Q: The target is a DUF4258 domain-containing protein from Lysinibacillus: MFMKKQNKHMQSEWDKELEEIKKCVKQGNVLSSHILDRLEERGISIMDLVAAILQGEIVEGYDVAQYPNYRNPNMIRNLIGMDTQGRKLKIGVAIEFNGTQLIVRNLTTVFDVSSKVEYLVG

The starting nanobody, numbered sequentially along its chain, is: QWQLVESGGGLVQAGGSLRLSCTASGFTVSDVNVGWYRQTAGNEREWVAFILIGDIILYADSVKGRFTISRDNAKNTVYLQMNSLKPEDTAVYYCAADKRGSSKLSWGQGTPVTVSS

Modelled complex:
């Protein structure tokens, strides 16, 4: 498998986070048309983006490094998912925890990666 | 030319029901992603329910369990059945469809819904 995948323990934790990310997406907090205007240039509709998130899996993740000003930075999770038109999308999701509750802050990146060998999943 | 026409909006008391219709012309509703959005004065449009290619159905959390989206291909129409309506559901409801290869949605004119307490 060519995908960037952590060991099975880390994937188990990411699978739990993914279910919470999907819940947040279904709540509509990150799916307003205004938020997605910044992504329109890539030719991806809000509806195809939602489909890709709900059908996707987390394939890489970053915890944000601490900064000298001690801001509370967001963690990043990159998802790969198929939209309804057959495109494979890579979606960056900024998350944080409010206590134990996962919050999706925003989408950081959205790319059509259908031609990228490293994201092929069998 | 793609057209979407919403109908079925009106005034209803809290706890009541309405069914909105979105009839399409110029394209087949089953070949595209279709969604319902709503907007209150001074706010951005927010999504409500999507019926996507491949029969994927999604609801915003605020309406899940109360609203049902469906499609009648023979009438080229998408419906939003709204039950257990609350005053916070008051908005202008819009139907939207995506065009392939474009980030822009095709919108209807909207149908107002008012839910009185």
């Amino acid at each position: 498998m060519f995908m960037k995948k952590q060991n099975k323990h880390m994937q188990s934790e990411w699978d739990k986070e993914l279910e919470e990310i999907k819940k947040c997406v279904k709540q509509g907090n990150v799916l307003s048309s205004h938020i997605l205007d910044r992504l329109e240039e890539r030719g991806i509709s809000i509806m195809d983006l939602v489909a890709a998130i709900l059908q996707g899996e987390i394939v890489e993740g970053y915890d944000v490094a601490q900064y000298p000003n001690y801001r509370n930075p967001n963690m990043i999770r990159n998802l790969i998912g198929m939209d309804t038109q057959g495109r494979k999308l890579k979606i960056g999701v900024a998350i944080e925890f409010n206590g134990t509750q996962l919050i999706v802050r925003n989408l950081t990146t959205v790319f059509d990666v259908s031609s990228k060998v490293e994201y092929l999943v069998g | 030319q793609w057209q979407l026409v919403e109908s079925g909006g009106g005034l209803v008391q809290a706890g009541g029901s309405l069914r909105l219709s979105c009839t399409a012309s110029g394209f087949t509703v089953s070949d595209v992603n279709v969604g319902w959005y709503r907007q209150t004065a001074g706010n951005e449009r927010e999504w409500v329910a999507f019926i996507l290619i491949g029969d994927i159905i999604l609801y915003a959390d605020s309406v899940k369990g109360r609203f049902t989206i469906s499609r009648d291909n023979a009438k080229n129409t998408v419906y939003l059945q709204m039950n257990s309506l609350k005053p916070e559901d008051t908005a202008v409801y819009y139907c939207a469809a995506d065009k392939r290869g474009s980030s822009k949605l095709s919108w209807g004119q909207g149908t107002p819904v008012t839910v009185s307490s």

A: All structures and binding outcomes here are predictions, with no experimental measurements behind them.

Q: The first mutant changes the binder's CDR3: aspartate 98 to arginine and serine 103 to glycine. Asp98 hydrogen-bonds to target Ser45 and rests against Met47, while Ser103 grazes target Glu40 and Ile44. Is the pair predicted to improve binding, or is it a liability?

A: It's a predicted liability, so the starting design remains the parent sequence. No reliable binding pose emerges to explain why.

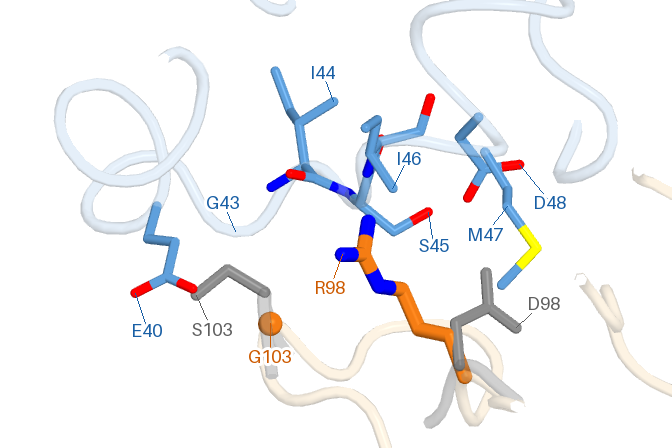
Aspartate 98 to arginine and serine 103 to glycine, overlaid on the parent pose, with old side chains gray, new ones orange, and target residues including Ser45 and Met47 blue. Dashes in these pictures mark polar contacts in a single prediction; the description keeps to bonds found in a majority of the models.

Q: Next come asparagine 33 to histidine in CDR1 and phenylalanine 50 to isoleucine in CDR2. Both old residues contact target Met47, and Phe50 also meets target Val50. Does this mutant lose predicted affinity?

A: Yes, predicted affinity is lost, and its placement is uncertain. Shrinking the ring over that hydrophobic patch may contribute.

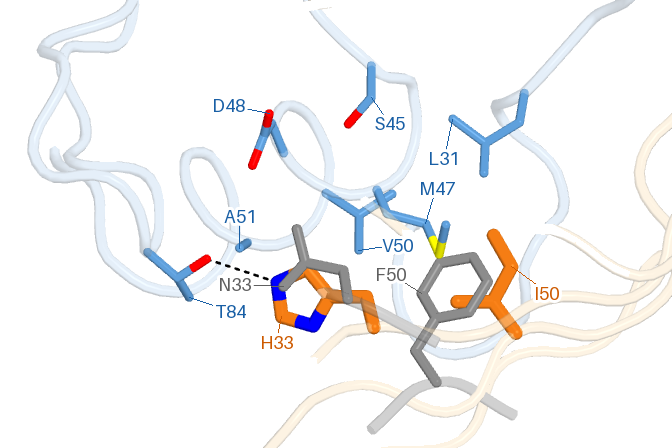
Asparagine 33 to histidine and phenylalanine 50 to isoleucine, near target Met47, Val50 and Thr84.

Q: Suppose aspartate 98 to arginine and serine 103 to glycine return with isoleucine 53 to arginine, at a CDR2 position that brushes target Thr84. Is that a predicted improvement?

A: No, a predicted regression, without a dependable structure to interpret.

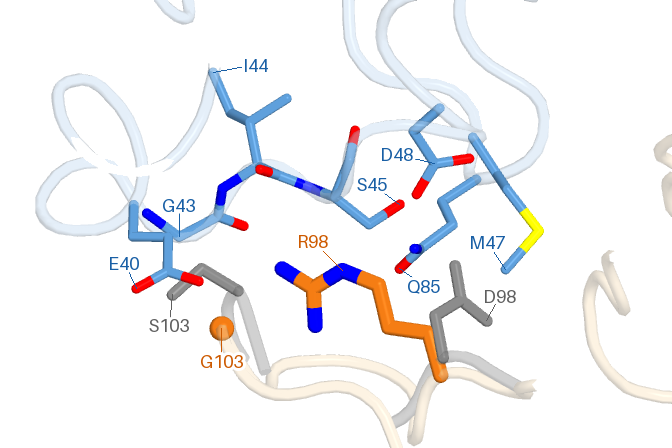
Aspartate 98 to arginine and serine 103 to glycine, overlaid on the parent pose near target Ser45, Asp48 and Gln85.

Q: Take asparagine 33 to tyrosine with aspartate 98 to tyrosine, both at positions touching target Met47. Is the prediction stronger binder, weaker binder, or no change?

A: A weaker binder is predicted. The pose is unresolved, though two bulky rings might crowd that methionine.

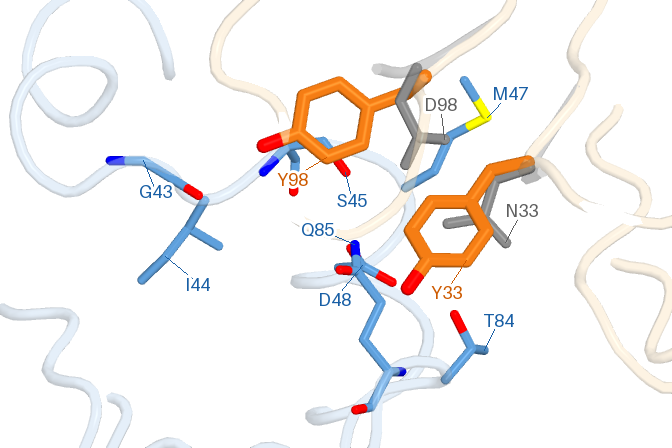
Asparagine 33 to tyrosine and aspartate 98 to tyrosine, overlaid on the parent pose near target Met47 and Thr84.

Q: Now consider leucine 58 to phenylalanine, aspartate 98 to glutamine and serine 103 to glycine. Leu58, in CDR2, only just reaches target Leu54. Should these help binding or hinder it?

A: They improve predicted binding, and this becomes the parent sequence. Phe58 lies against target Ala51, Leu54 and Gln55, and Gln98 hydrogen-bonds to target Ser45 and Asp48. Gly103 makes only light contact. The binder's Gly101 backbone gains a hydrogen bond to target Gln85, while its Asn33 and Leu52 leave target Met47. The ring probably covers the helix better, and a neutral amide may suit acidic Asp48 better than another acid, but the contributions can't be separated.

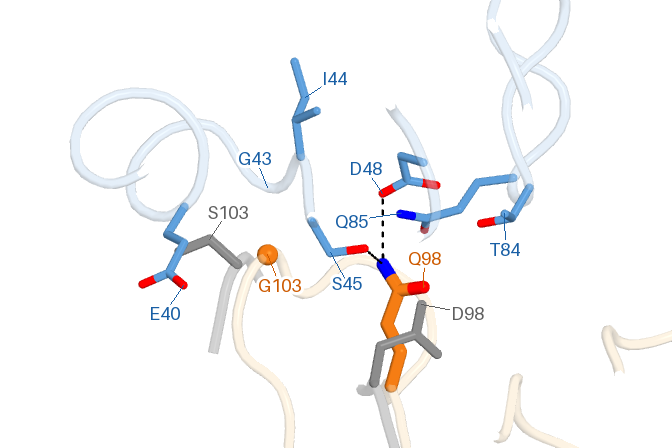
Aspartate 98 to glutamine and serine 103 to glycine, near target Ser45, Asp48 and Gln85.

Q: Binder Asn33 now hydrogen-bonds to target Thr84. Does asparagine 33 to alanine, alone, cost predicted affinity?

A: No, it gains predicted affinity and is carried forward. Ala33 nestles against Thr84, and binder Leu105 gains contact with target Ser45. A small side chain seems to matter more here than that hydrogen bond.

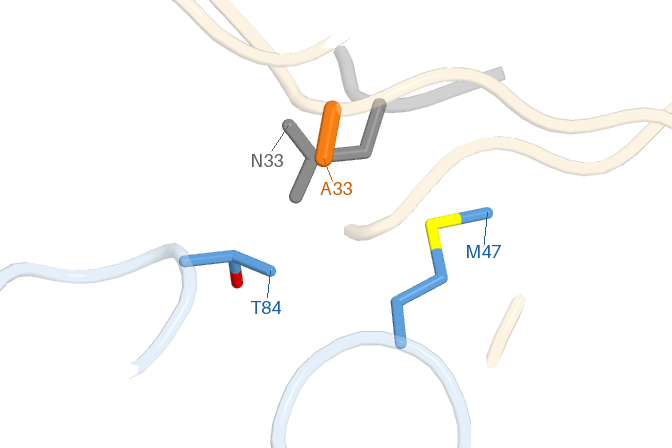
Asparagine 33 to alanine, beside target Met47 and Thr84.

Q: Next are alanine 33 to threonine, valine 34 to phenylalanine, glutamine 98 to glutamate and leucine 105 to valine. Val34 skims target Met47, Gln98 hydrogen-bonds to target Ser45, Asp48 and Thr84, and Leu105 contacts target Ser45 and Met47. Is modelled binding improved?

A: No, it's a large predicted regression, with no trustworthy pose. Putting an acid back near target Asp48 is one possible cause.

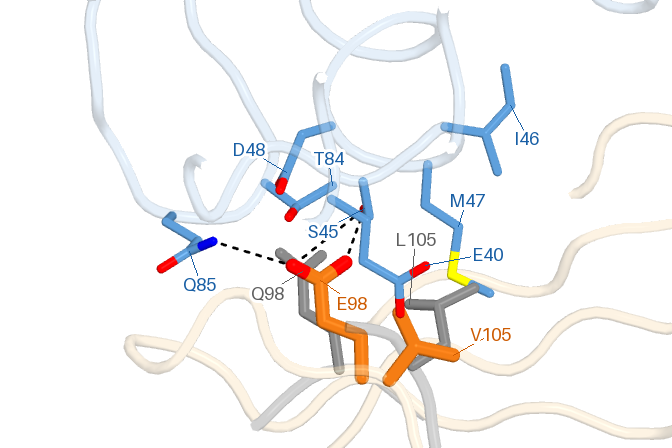
Glutamine 98 to glutamate and leucine 105 to valine, near target Ser45, Met47 and Asp48.

Q: What about alanine 33 to threonine and leucine 105 to valine with phenylalanine 58 to leucine, replacing the ring on target Ala51, Leu54 and Gln55? Stronger, weaker or unchanged?

A: Weaker, in the prediction. Thr33 adds a hydrogen bond to the target's Thr84 backbone, but Leu58 loses target Leu54 and Val105 loses target Ser45. Framework contacts with target Val25, Lys26 and Met47 also disappear. The smaller side chains at 58 and 105 may loosen the fit.

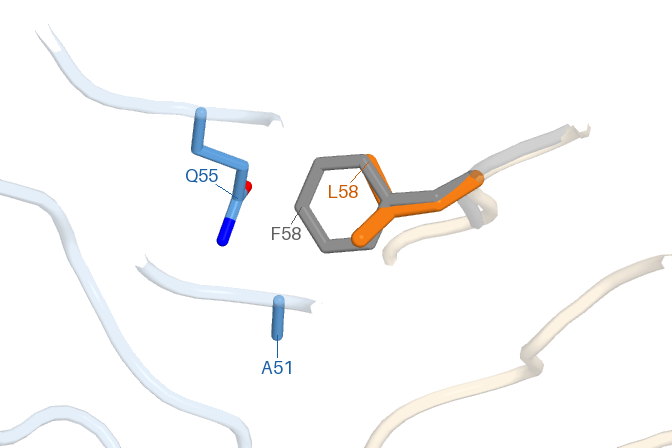
Phenylalanine 58 to leucine near target Ala51 and Gln55, with the parent overlaid on the new pose.

Q: Another mutant has valine 34 to isoleucine, glutamine 98 to histidine and serine 102 to arginine. Ser102, in CDR3, hydrogen-bonds through its backbone to target Gln85. Benefit or liability?

A: A severe liability for predicted binding. Disrupting the hydrogen bonds of binder Gln98 could matter, but the complex is too uncertain to tell.

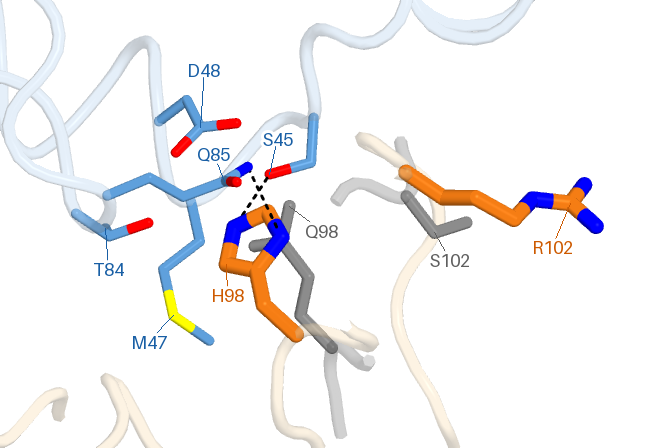
Glutamine 98 to histidine and serine 102 to arginine, near target Ser45, Asp48 and Gln85.

Q: Consider phenylalanine 50 to isoleucine, tyrosine 59 to lysine, serine 102 to threonine and glycine 103 to proline. Phe50 covers target Met47 and Val50, Tyr59 brushes target Lys26, and Gly103 skirts the target loop around Gly43. Does computed affinity fall?

A: Yes, computed affinity falls, and the pose shifts. Pro103 meets target Gly43 and Ile44, but Ile50 loses target Val50, and neither Lys59 nor Thr102 holds a steady contact. The reduced hydrophobic coverage may be part of the cost.

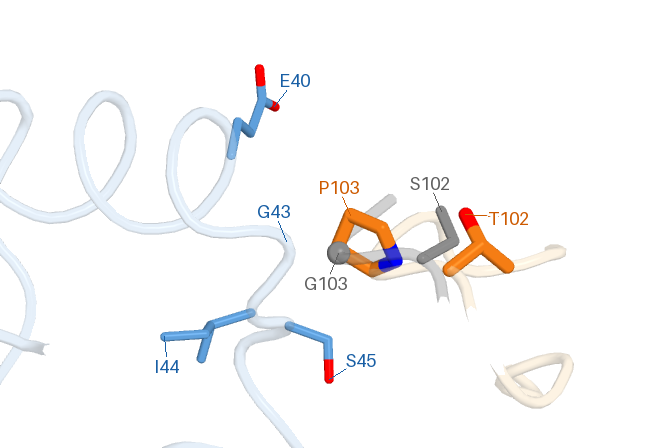
Glycine 103 to proline and serine 102 to threonine, near target Gly43, Ile44 and Ser45.

Q: Then come alanine 33 to tyrosine, phenylalanine 50 to tryptophan, tyrosine 59 to glutamate and serine 102 to asparagine. These positions face target Thr84, Met47, Lys26 and Gln85, respectively. Is this an improvement?

A: No, predicted binding regresses sharply. No convincing pose appears, though larger rings at 33 and 50 could overfill the interface.

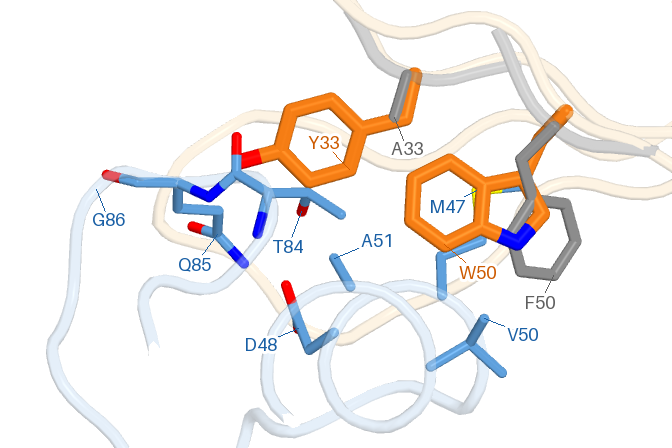
Alanine 33 to tyrosine and phenylalanine 50 to tryptophan, overlaid on the parent pose near target Met47, Val50 and Thr84.

Q: How would you sort alanine 33 to asparagine, leucine 52 to threonine, isoleucine 56 to phenylalanine and glycine 103 to serine: stronger, weaker or no change? Ala33 and Leu52 touch target Thr84, and Ile56 grazes target Gln55.

A: Weaker predicted binding. Asn33 and Thr52 still engage Thr84, and Ser103 meets target Gly43 and Ile44, but Phe56 finds no stable partner. Binder Gln98 loses its bond to Thr84, and Leu105 leaves target Ser45 and Met47, suggesting that CDR3 sits less well.

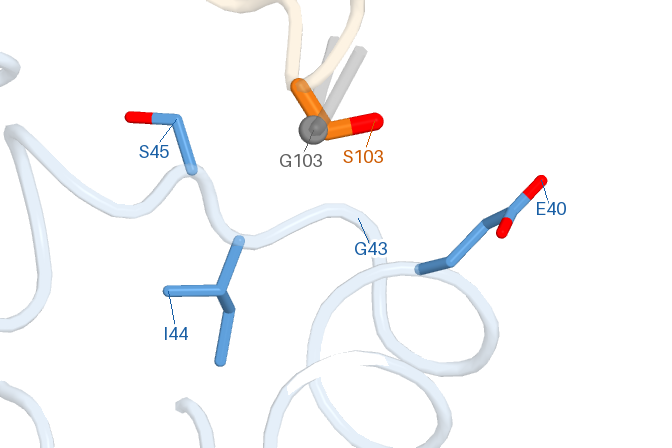
Glycine 103 to serine, beside target Glu40, Gly43, Ile44 and Ser45.

Q: Do alanine 33 to threonine, valine 34 to methionine and glutamine 98 to lysine help or hurt? The old residues face target Thr84, Met47 and the Ser45 and Asp48 pair, respectively.

A: They hurt predicted binding. Thr33 and Met34 keep similar contacts. Lys98 forms a salt bridge with Asp48, but lacks the Ser45 hydrogen bond and approaches the target's positive Arg87. Binder Leu105 also loses Ser45, so the new bridge may not repay a poorer hold on that serine.

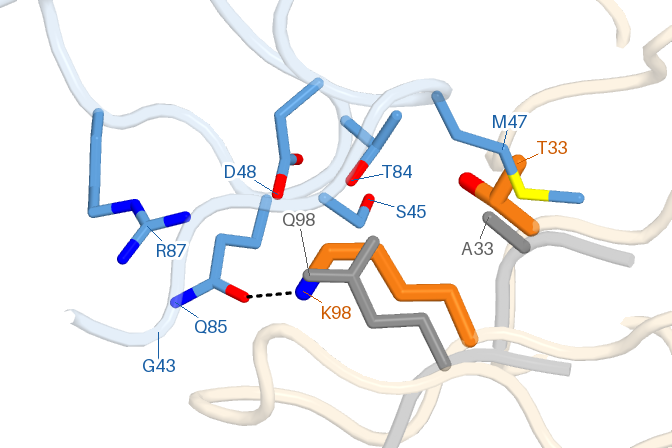
Glutamine 98 to lysine and alanine 33 to threonine, near target Asp48, Thr84 and Arg87.

Q: Next are phenylalanine 58 to methionine, serine 102 to lysine and lysine 104 to glutamate. Phe58 covers the helix around target Leu54, Ser102 bonds to target Gln85, and Lys104 lightly touches target Glu40. Is affinity expected to drop?

A: Yes, predicted affinity drops steeply. Removing the ring may contribute, but there is no reliable pose to check.

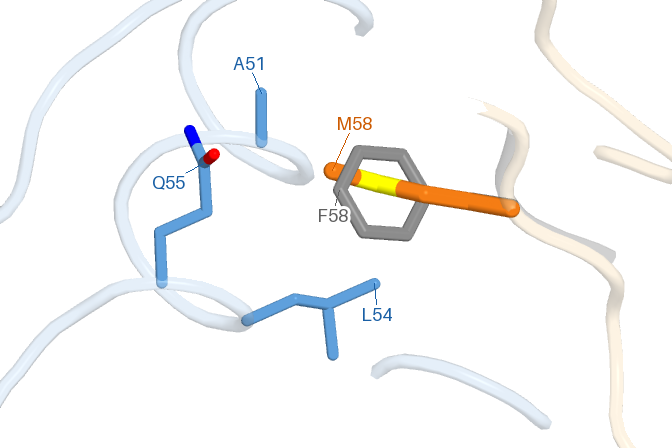
Phenylalanine 58 to methionine, beside target Ala51, Leu54 and Gln55.

Q: Does alanine 33 to valine with alanine 96 to methionine improve on the parent sequence? Ala33 sits against target Thr84, and Ala96, in CDR3, hardly reaches target Met47.

A: No, it's a major predicted regression. The binding arrangement is unclear; perhaps there is too little room for the added bulk.

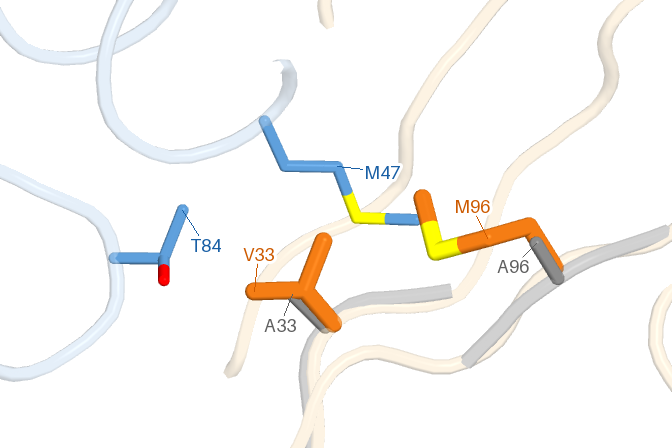
Alanine 33 to valine and alanine 96 to methionine, overlaid on the parent pose near target Met47 and Thr84.

Q: Take glutamine 98 to arginine with leucine 105 to glutamate. Gln98 bonds to target Ser45, Asp48 and Thr84, and Leu105 leans on target Ser45 and Met47. Stronger, weaker or unchanged?

A: A stronger binder is predicted, and it becomes the parent sequence. Arg98 forms a salt bridge with target Asp48 and hydrogen-bonds to target Ser45 and the Gly43 backbone. Glu105 hydrogen-bonds to target Ser45 and the backbone of Ile46 and Met47, where exposed amides at the start of a helix would suit a carboxylate. This network probably outweighs the nearby charge of target Arg87 and the lost bond from binder Gly101. Arg98 appears in earlier losing mutants, so its value may depend on Glu105 or other retained replacements.

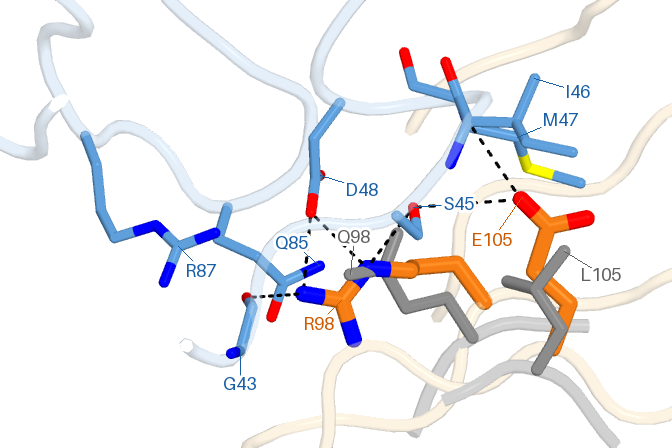
Glutamine 98 to arginine and leucine 105 to glutamate, near target Gly43, Ser45, Ile46, Met47 and Asp48.

Q: Are valine 32 to threonine, isoleucine 56 to lysine and isoleucine 57 to leucine a benefit or a liability? Ile56 brushes target Gln55, while the other two have no lasting target contact.

A: Neither; predicted binding is about the same, and the parent sequence stays. Lys56 hydrogen-bonds to Gln55, Thr32 grazes target Gln85, and Leu57 remains unengaged. The new contacts apparently add little.

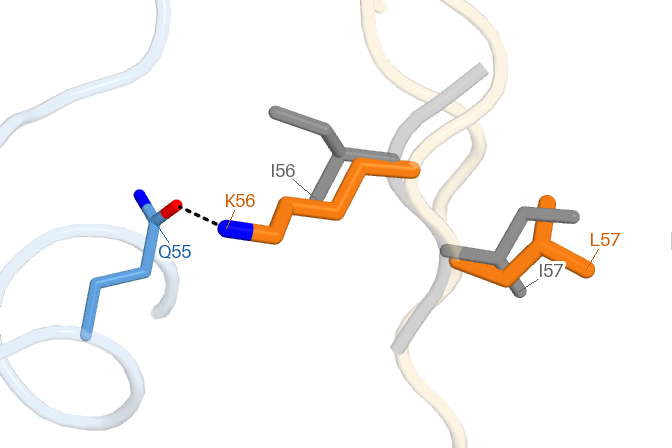
Isoleucine 56 to lysine and isoleucine 57 to leucine, with target Gln55.

Q: Consider valine 34 to methionine, isoleucine 53 to arginine, isoleucine 56 to lysine and lysine 99 to arginine. The first three positions skim target Met47, Thr84 and Gln55, respectively, and Lys99 has no steady partner. Does this mutant lose predicted affinity?

A: No, it gains predicted affinity, and all four replacements are kept. Arg53 hydrogen-bonds to the target's Thr84 backbone and Lys56 rests against target Gln55, while Met34 and Arg99 add no contacts. Since Lys56 also appears in the neutral mutant, Arg53 is a plausible contributor, although no mutant isolates it.

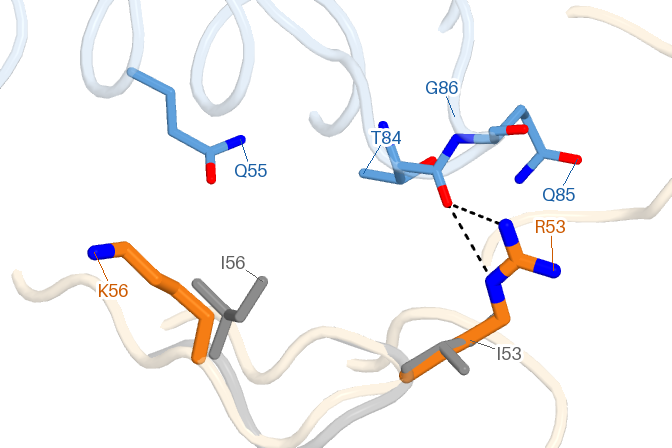
Isoleucine 53 to arginine and isoleucine 56 to lysine, near target Gln55 and Thr84.

Q: Which design is best overall?

A: That last mutant, which has a confidently modelled interface and is predicted to bind far better than the start: QWQLVESGGGLVQAGGSLRLSCTASGFTVSDVAMGWYRQTAGNEREWVAFILRGDKIFYADSVKGRFTISRDNAKNTVYLQMNSLKPEDTAVYYCAARRRGSGKESWGQGTPVTVSS

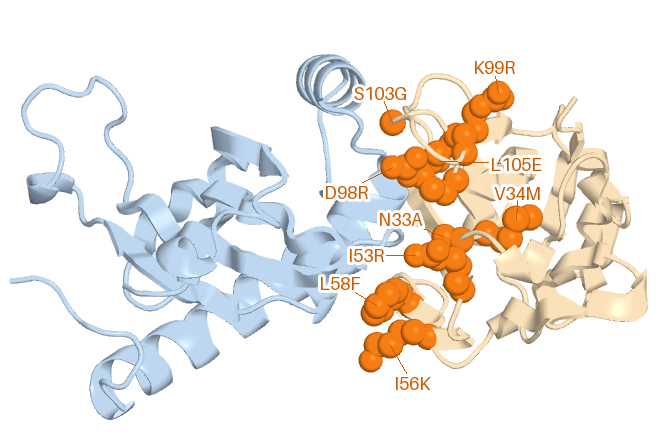
The final complex, with the target pale blue, the binder pale orange and side chains that differ from the start as orange spheres.

Q: What does this target want from a binder?

A: The predictions favor a polar CDR3 network, with Arg98 and Glu105 together gripping the target from Gly43 to Asp48. Beside it, they favor aromatic coverage: Phe50 over target Met47 and Val50, and Phe58 over target Ala51, Leu54 and Gln55. In the framework, Tyr37 meets target Ile46, Trp47 meets target Val25, Val50 and Leu54, and Asp61 meets target Lys26. Around target Thr84, they favor a small Ala33, a hydrophobic Leu52 and a hydrogen-bond donor such as Arg53.

They argue against larger residues at binder position 33, replacing either phenylalanine, or placing an acid at 98 near target Asp48. Only alanine versus asparagine at 33 is compared in isolation, so the other preferences are inferred from combined replacements.